Side chain by side chain: a minibinder for an RNase H domain protein

The target is an RNase H type-1 domain-containing protein from Enterococcaceae.

Target sequence: MRNFMIKINTDASTHPKHKVSVGCFIIKKEDQTIVETFPLDATDNHVAEFQTMILALEYCLQNNWQKDLIFIYSDSSIVVKSFHKRYVKKDVFLPLLSKLLVLSQEFSDLTIEWIPQESNKMADHHAKQELKKELKRQKKSPK

Starting binder, the first template: NNPGETREERIAMLRALKAEFLAAVQKAMDRIVKKYGADDPKAIEHIRKVRADIEYAAAILDRHLANA

The predicted pose of the binder on its target:
């Protein structure tokens, strides 16, 4: 039985004044690199980091990768530590952590690890570039 | 499925995870209602999104419970 190794980097970017968030994940599978960026409903960067990891796992499920060897990296200590402890103190994060824990049950071999921000520069770059584009879209079509 | 885990242990873990998820979601909905009031359009929209999360995650857990 052949299992693929899949490496995923996640990051989110939130503009504190405009309350706009975007997320990014970068997936490396075999020789393929996939970069996805997306707007998020979050106004808090920690919430955005949770949402980004959730979306990365959902993307894996949509592609039927749940049986593969998956490593996900985040520079958010609150996301990674709360996942490992199955606990977070702040109530605002409880539904997000719970959803992440539920999603993780779909995967045979999932590892979620923390990395320093300087090791996550490409995901950070894409998230920041998409944030700039999203702010321009909102200025052209204010609602 | 964790190596070395019995079927009964897996069922118990899945049931506990479902209960924890439902409790966390209810707490989130209660906080939204307390903050905005039940009739506020922002509260209604937030609760709608939280209920969609309930349906999605509960379906995942129920599938695993059925297959355990």

Every structure and outcome here is predicted from a modelled interface, not measured.

Q: What happens with Lys49His, in the binder's second helix?

A: The variant ranks worse, so the template stays. Lys49 forms a salt bridge with Asp41 in a target loop, whereas the histidine variant cannot be placed with confidence. Histidine is shorter and mostly uncharged at neutral pH, so losing the charge pair is a plausible cause.

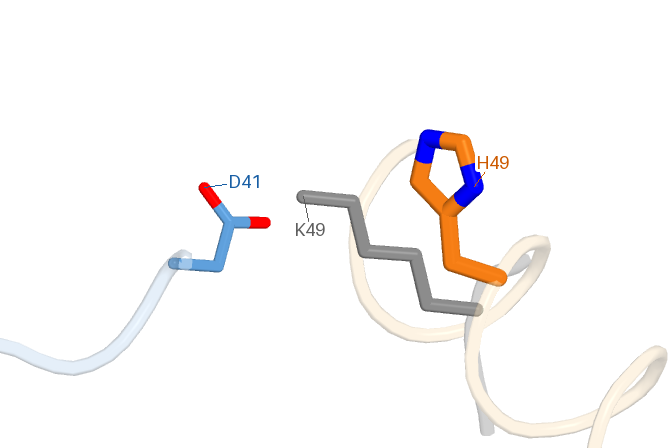
Lys49His laid onto the template's pose, with the old side chain in gray, the new one in orange and target Asp41 in blue. Here and below, any dashes link polar atoms that lie close in one sampled model; the text counts only contacts that most of the models share.

Q: How does Arg10Leu, in the first helix, fare?

A: It underperforms in silico and is dropped. Arg10 only grazes the target's Gln105, and the model finds no reliable pose with leucine. A long polar side chain may suit this spot, though so faint a contact explains little.

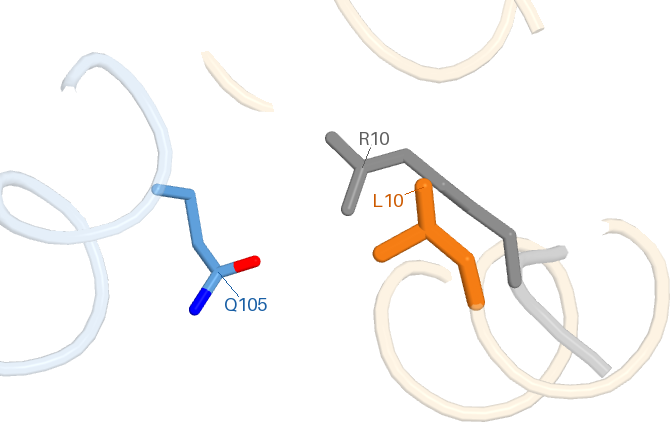
Arg10Leu overlaid on the template's pose, with target Gln105.

Q: What does Val25Gln do, further along the first helix?

A: The modelled interface improves greatly, and this variant becomes the template. Valine has no lasting contact with the target. Glutamine lies against target Pro95 and hydrogen bonds to that residue's backbone and to Ser98. Its extra length and amide tip probably let it reach polar partners that valine cannot use. Binder Tyr56 loses its contact with target Lys99, but any cost is outweighed.

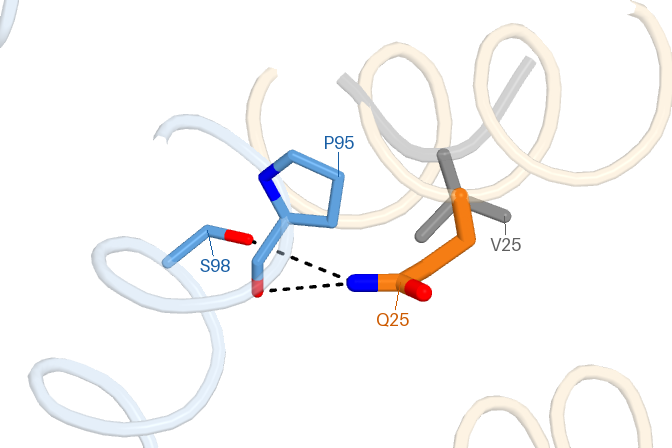
Val25Gln with target Pro95 and Ser98.

Q: With Gln25 in place, what comes of Arg10Gly?

A: This variant ranks far worse and is set aside. In the current template, Arg10 hydrogen bonds to target Gln105, while the glycine variant's placement is uncertain. Glycine has no side chain to make that bond and tends to destabilize helices, and either effect could contribute.

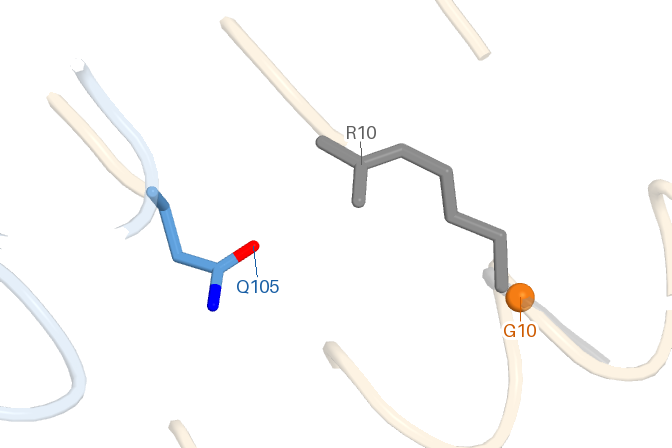
Arg10Gly superimposed on the template's pose, with target Gln105.

Q: How about Leu17Val, in the middle of the first helix?

A: By the model, it is far less likely to bind, so leucine stays. Leu17 nestles against Leu101, Val102 and Gln105 on a target helix, and the valine variant yields no trustworthy pose. Valine is also hydrophobic, but it is shorter and branches next to the backbone, so it probably cannot fill the same space.

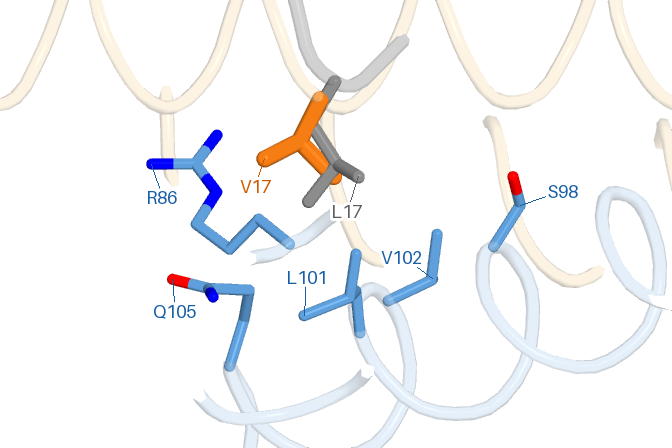
Leu17Val with target Arg86, Ser98, Leu101, Val102 and Gln105.

Q: What is the effect of Met13Ser, one turn earlier?

A: The ranking is about the same, and the template is kept. Met13 brushes target Arg86 and Gln105, while serine makes no persistent contact. Those light touches appear to add little in this template.

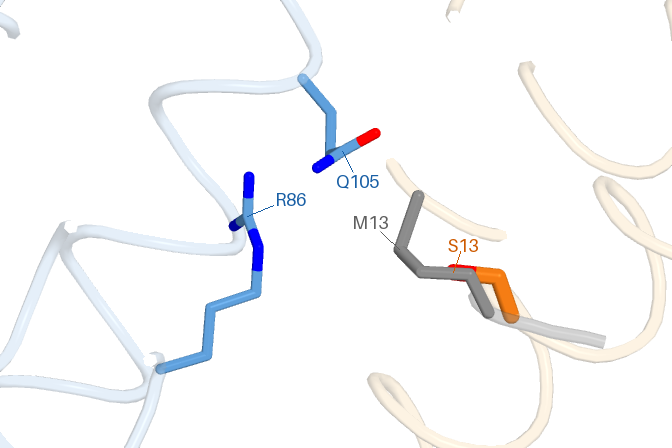
Met13Ser with target Arg86 and Gln105.

Q: Where does Lys27Ile, also in the first helix, land?

A: It outperforms the template by a wide margin in silico and replaces it. Lysine just reaches target Asp91, and isoleucine makes similarly faint contact with Asp91 and Leu94. A hydrophobic side chain may be a better neighbor for target Leu94, but the contacts alone do not explain a gain this large.

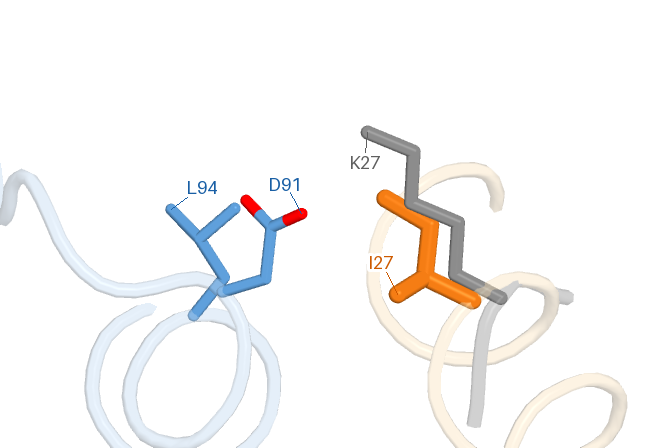
Lys27Ile with target Asp91 and Leu94.

Q: On the template carrying Gln25 and Ile27, what does Met13Thr do?

A: The modelled interface deteriorates, and methionine stays. Threonine keeps a light touch on target Arg86 but not on Gln105, and the binder's neighboring Leu14 also loses its packing against Gln105. Serine was tolerated on the previous template, so smaller size alone is an unlikely cause. Threonine's branch near the backbone may disturb this stretch of helix.

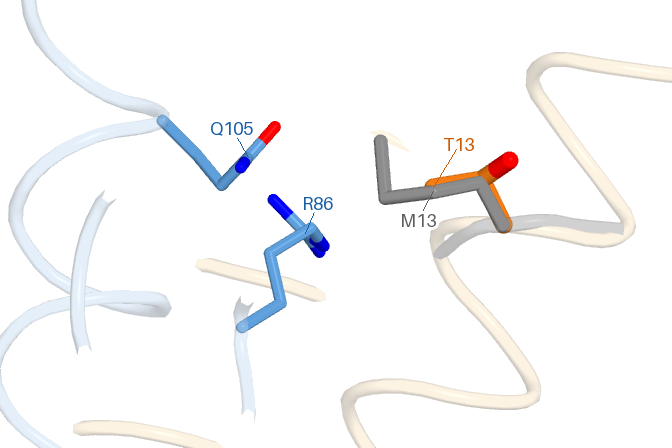
Met13Thr with target Arg86 and Gln105.

Q: What about Asn1Val, in the loop that begins the binder?

A: The prediction hardly moves, and the mutation is not carried forward. Asn1 hydrogen bonds to the backbone of target Phe107, whereas valine finds no regular partner. Chain ends are often mobile, which may be why this bond seems dispensable.

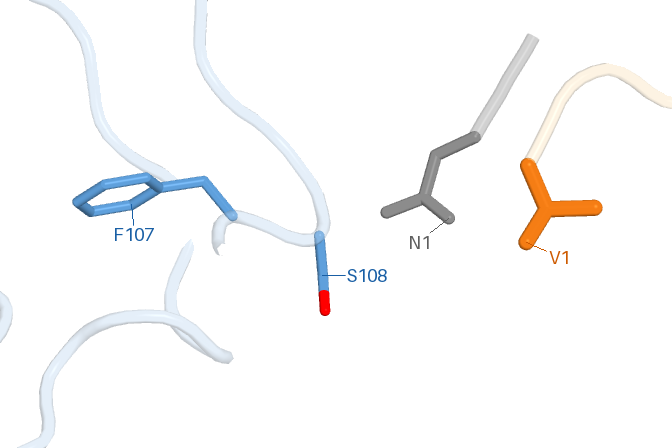
Asn1Val with target Phe107 and Ser108.

Q: How does Tyr56Leu, in the second helix, compare?

A: It ranks about level with the template, which stays. Tyr56 rests against target Leu103, and leucine holds no stable contact. The ring's packing therefore seems to contribute little here.

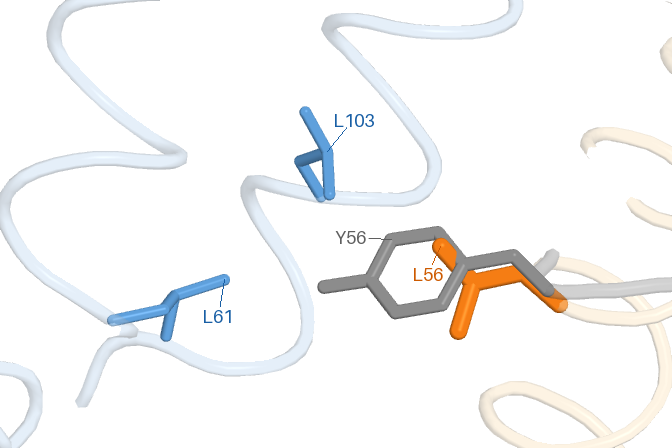
Tyr56Leu with target Leu61 and Leu103.

Q: And Ala57Tyr, at the next position?

A: This variant ranks better and becomes the template. Alanine touches only target Val102. Tyrosine keeps that contact, extends to Lys99 and Leu103, and hydrogen bonds to Glu58. It seems well matched to this mixed surface, with a ring for the nonpolar atoms and a hydroxyl for the carboxylate. The gain comes even though binder Phe21 no longer lies against target Lys99.

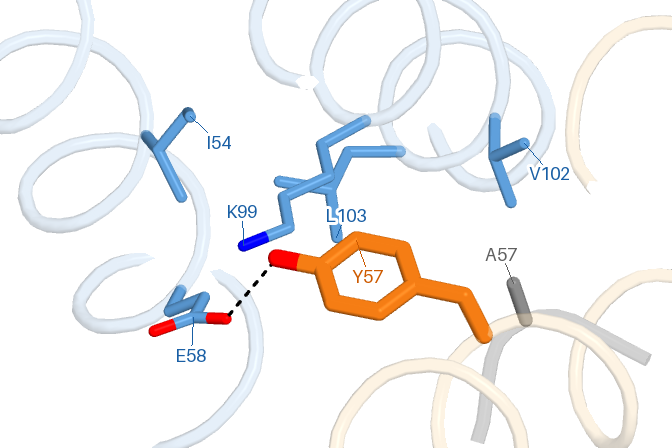
Ala57Tyr with target Ile54, Glu58, Lys99, Val102 and Leu103.

Q: With Tyr57 carried forward, what follows from Arg31Phe, late in the first helix?

A: The modelled interface is about as good as before, and arginine is retained. Arg31 leans on target Val92, while phenylalanine settles on no target residue. That suggests the contact with Val92 is not essential.

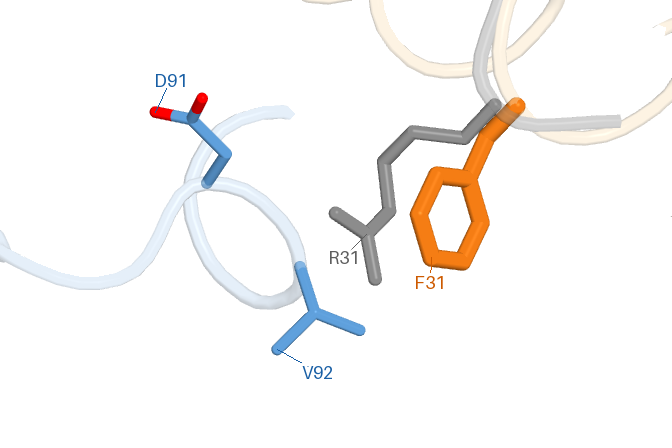
Arg31Phe with target Asp91 and Val92.

Q: What does the model make of Leu61Ile, in the binder's second helix?

A: It rates the variant about as likely to bind, so the template is unchanged. Leucine and isoleucine both sit against target Val102. They share size and hydrophobic character, and this spot appears to accept either branching pattern.

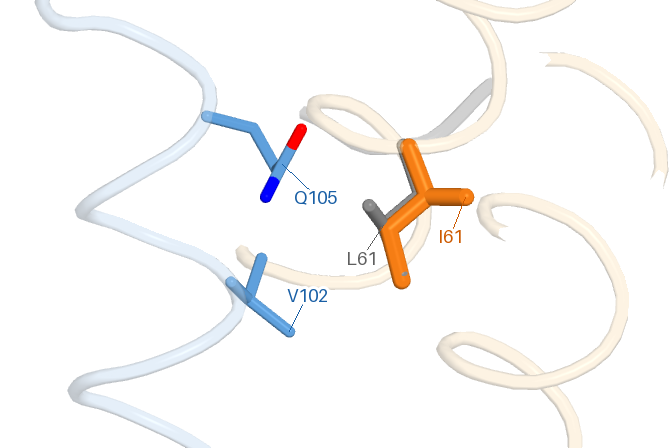
Binder mutation Leu61Ile with target Val102 and Gln105.

Q: Back in the first helix, how does Arg31Met do?

A: It performs much like the template in silico and is not adopted. Methionine keeps arginine's contact with target Val92 and adds one with Asp91. Trading a positive charge for this extra packing brings no evident net benefit.

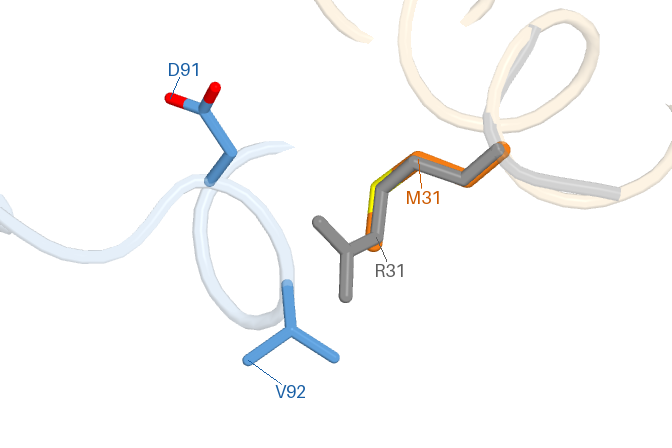
Arg31Met with target Asp91 and Val92.

Q: What happens with Arg31Trp?

A: The ranking is again essentially unchanged, and Arg31 remains. The large ring system covers target Asp91 and Pro95 as well as arginine's partner, Val92. Phenylalanine, methionine and tryptophan differ in what they touch yet rank alike, so this position probably lies at the margin of the interface.

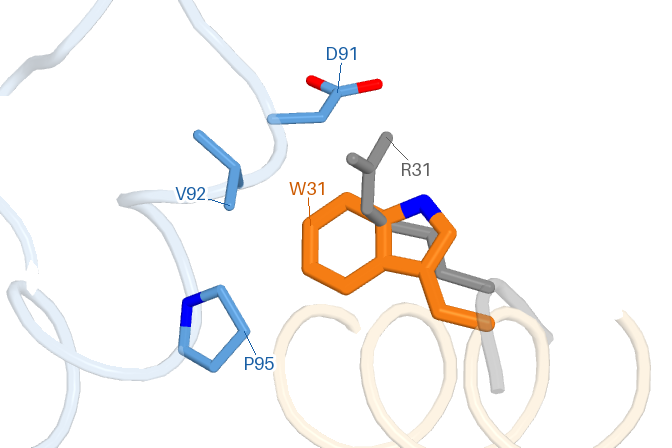
Arg31Trp with target Asp91, Val92 and Pro95.

Q: How does Leu17Tyr, in the first helix, turn out?

A: The modelled interface deteriorates sharply, and the mutation is discarded. Tyrosine still meets target Gln105 and gains a hydrogen bond to Arg86, but it gives up leucine's contacts with Leu101 and Val102. The new polar bond apparently cannot make up for a close fit on that hydrophobic patch.

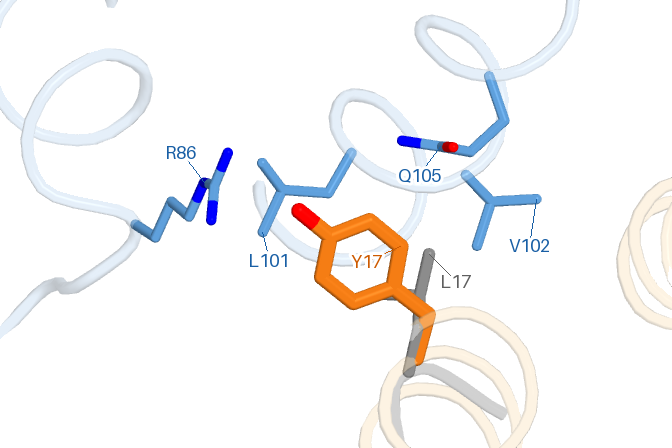
Leu17Tyr with target Arg86, Leu101, Val102 and Gln105.

Q: What does Leu17Phe give at the same position?

A: It ranks far worse, leaving leucine in place. Phenylalanine touches target Leu101, Val102 and Gln105 just as leucine does, but binder Leu14 loses its contact with Gln105. The rigid ring may shift how the helix sits. Together with valine and tyrosine, this suggests that the site depends on leucine's shape as well as its hydrophobicity.

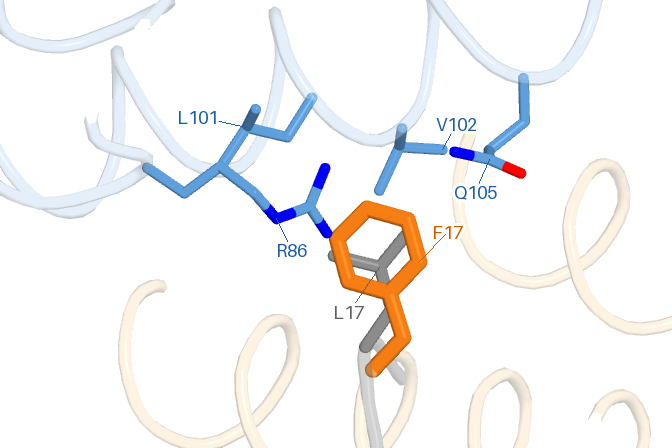
Leu17Phe with target Arg86, Leu101, Val102 and Gln105.

Q: Where does Ala24Val, in the first helix, rank?

A: It ranks worse, and alanine is kept. Both side chains contact target Leu94, so the contacts offer no clear reason. Valine's added bulk might crowd a close approach, or its weaker preference for helices might be the cost.

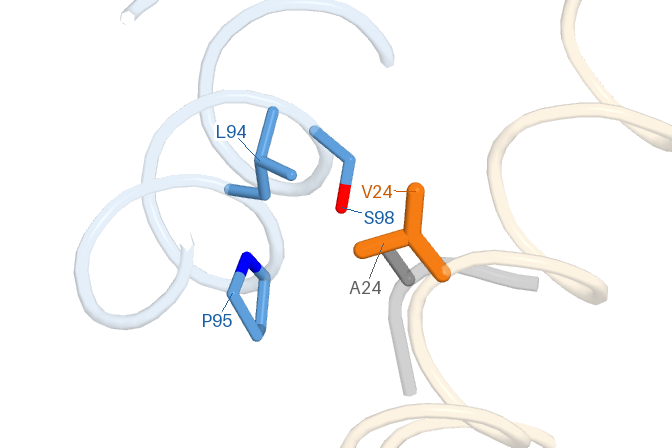
Ala24Val with target Leu94, Pro95 and Ser98.

The best design overall carries Val25Gln, Lys27Ile and Ala57Tyr. It ranks far better than the starting binder, and its interface is predicted with confidence.

Final binder: NNPGETREERIAMLRALKAEFLAAQQIAMDRIVKKYGADDPKAIEHIRKVRADIEYYAAILDRHLANA

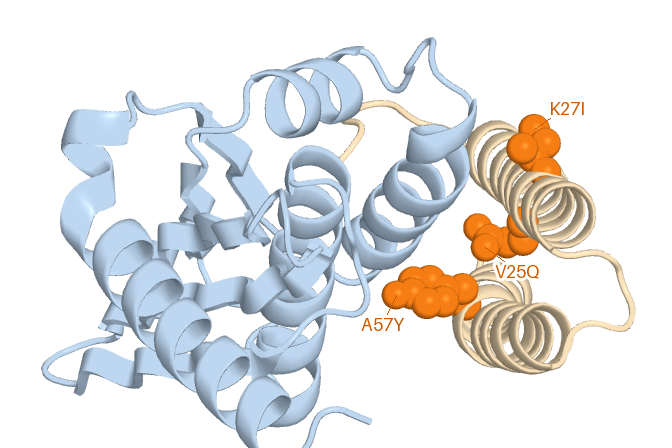
The final complex, with the target in pale blue, the binder in pale orange and the side chains that differ from the start as orange spheres.

The predictions favor a binder whose helices lie along the target's helical surface from Val92 to Glu106. On the first helix, they favor leucine at position 17 against target Leu101, Val102 and Gln105, and a small alanine at 24 against target Leu94. Position 25 does well with glutamine, which is long and polar enough to bond to the target's Pro95 backbone and Ser98. Isoleucine is strongly preferred to lysine at 27, for reasons the contacts leave open.

On the second helix, the model prefers tyrosine at 57, which combines packing on target Lys99, Val102 and Leu103 with a hydrogen bond to Glu58. Binder Phe21, Ile60 and Leu61 complete the hydrophobic cover of target Val102, with isoleucine also accepted at 61. Around them, binder Asp53 forms a salt bridge with target Lys99, and binder Arg63 and His64 make polar contacts with target Glu106, although no variant tests those pairings.

The predictions argue most strongly against valine or an aromatic ring at binder position 17 and glycine at 10. They also disfavor leucine at 10, threonine at 13, valine at 24 and, in the starting binder, histidine at 49. The substitutions tried at 1, 31 and 56 make little difference. For this target, the model appears to reward side chains that fit the central patch more than added contact at its edges.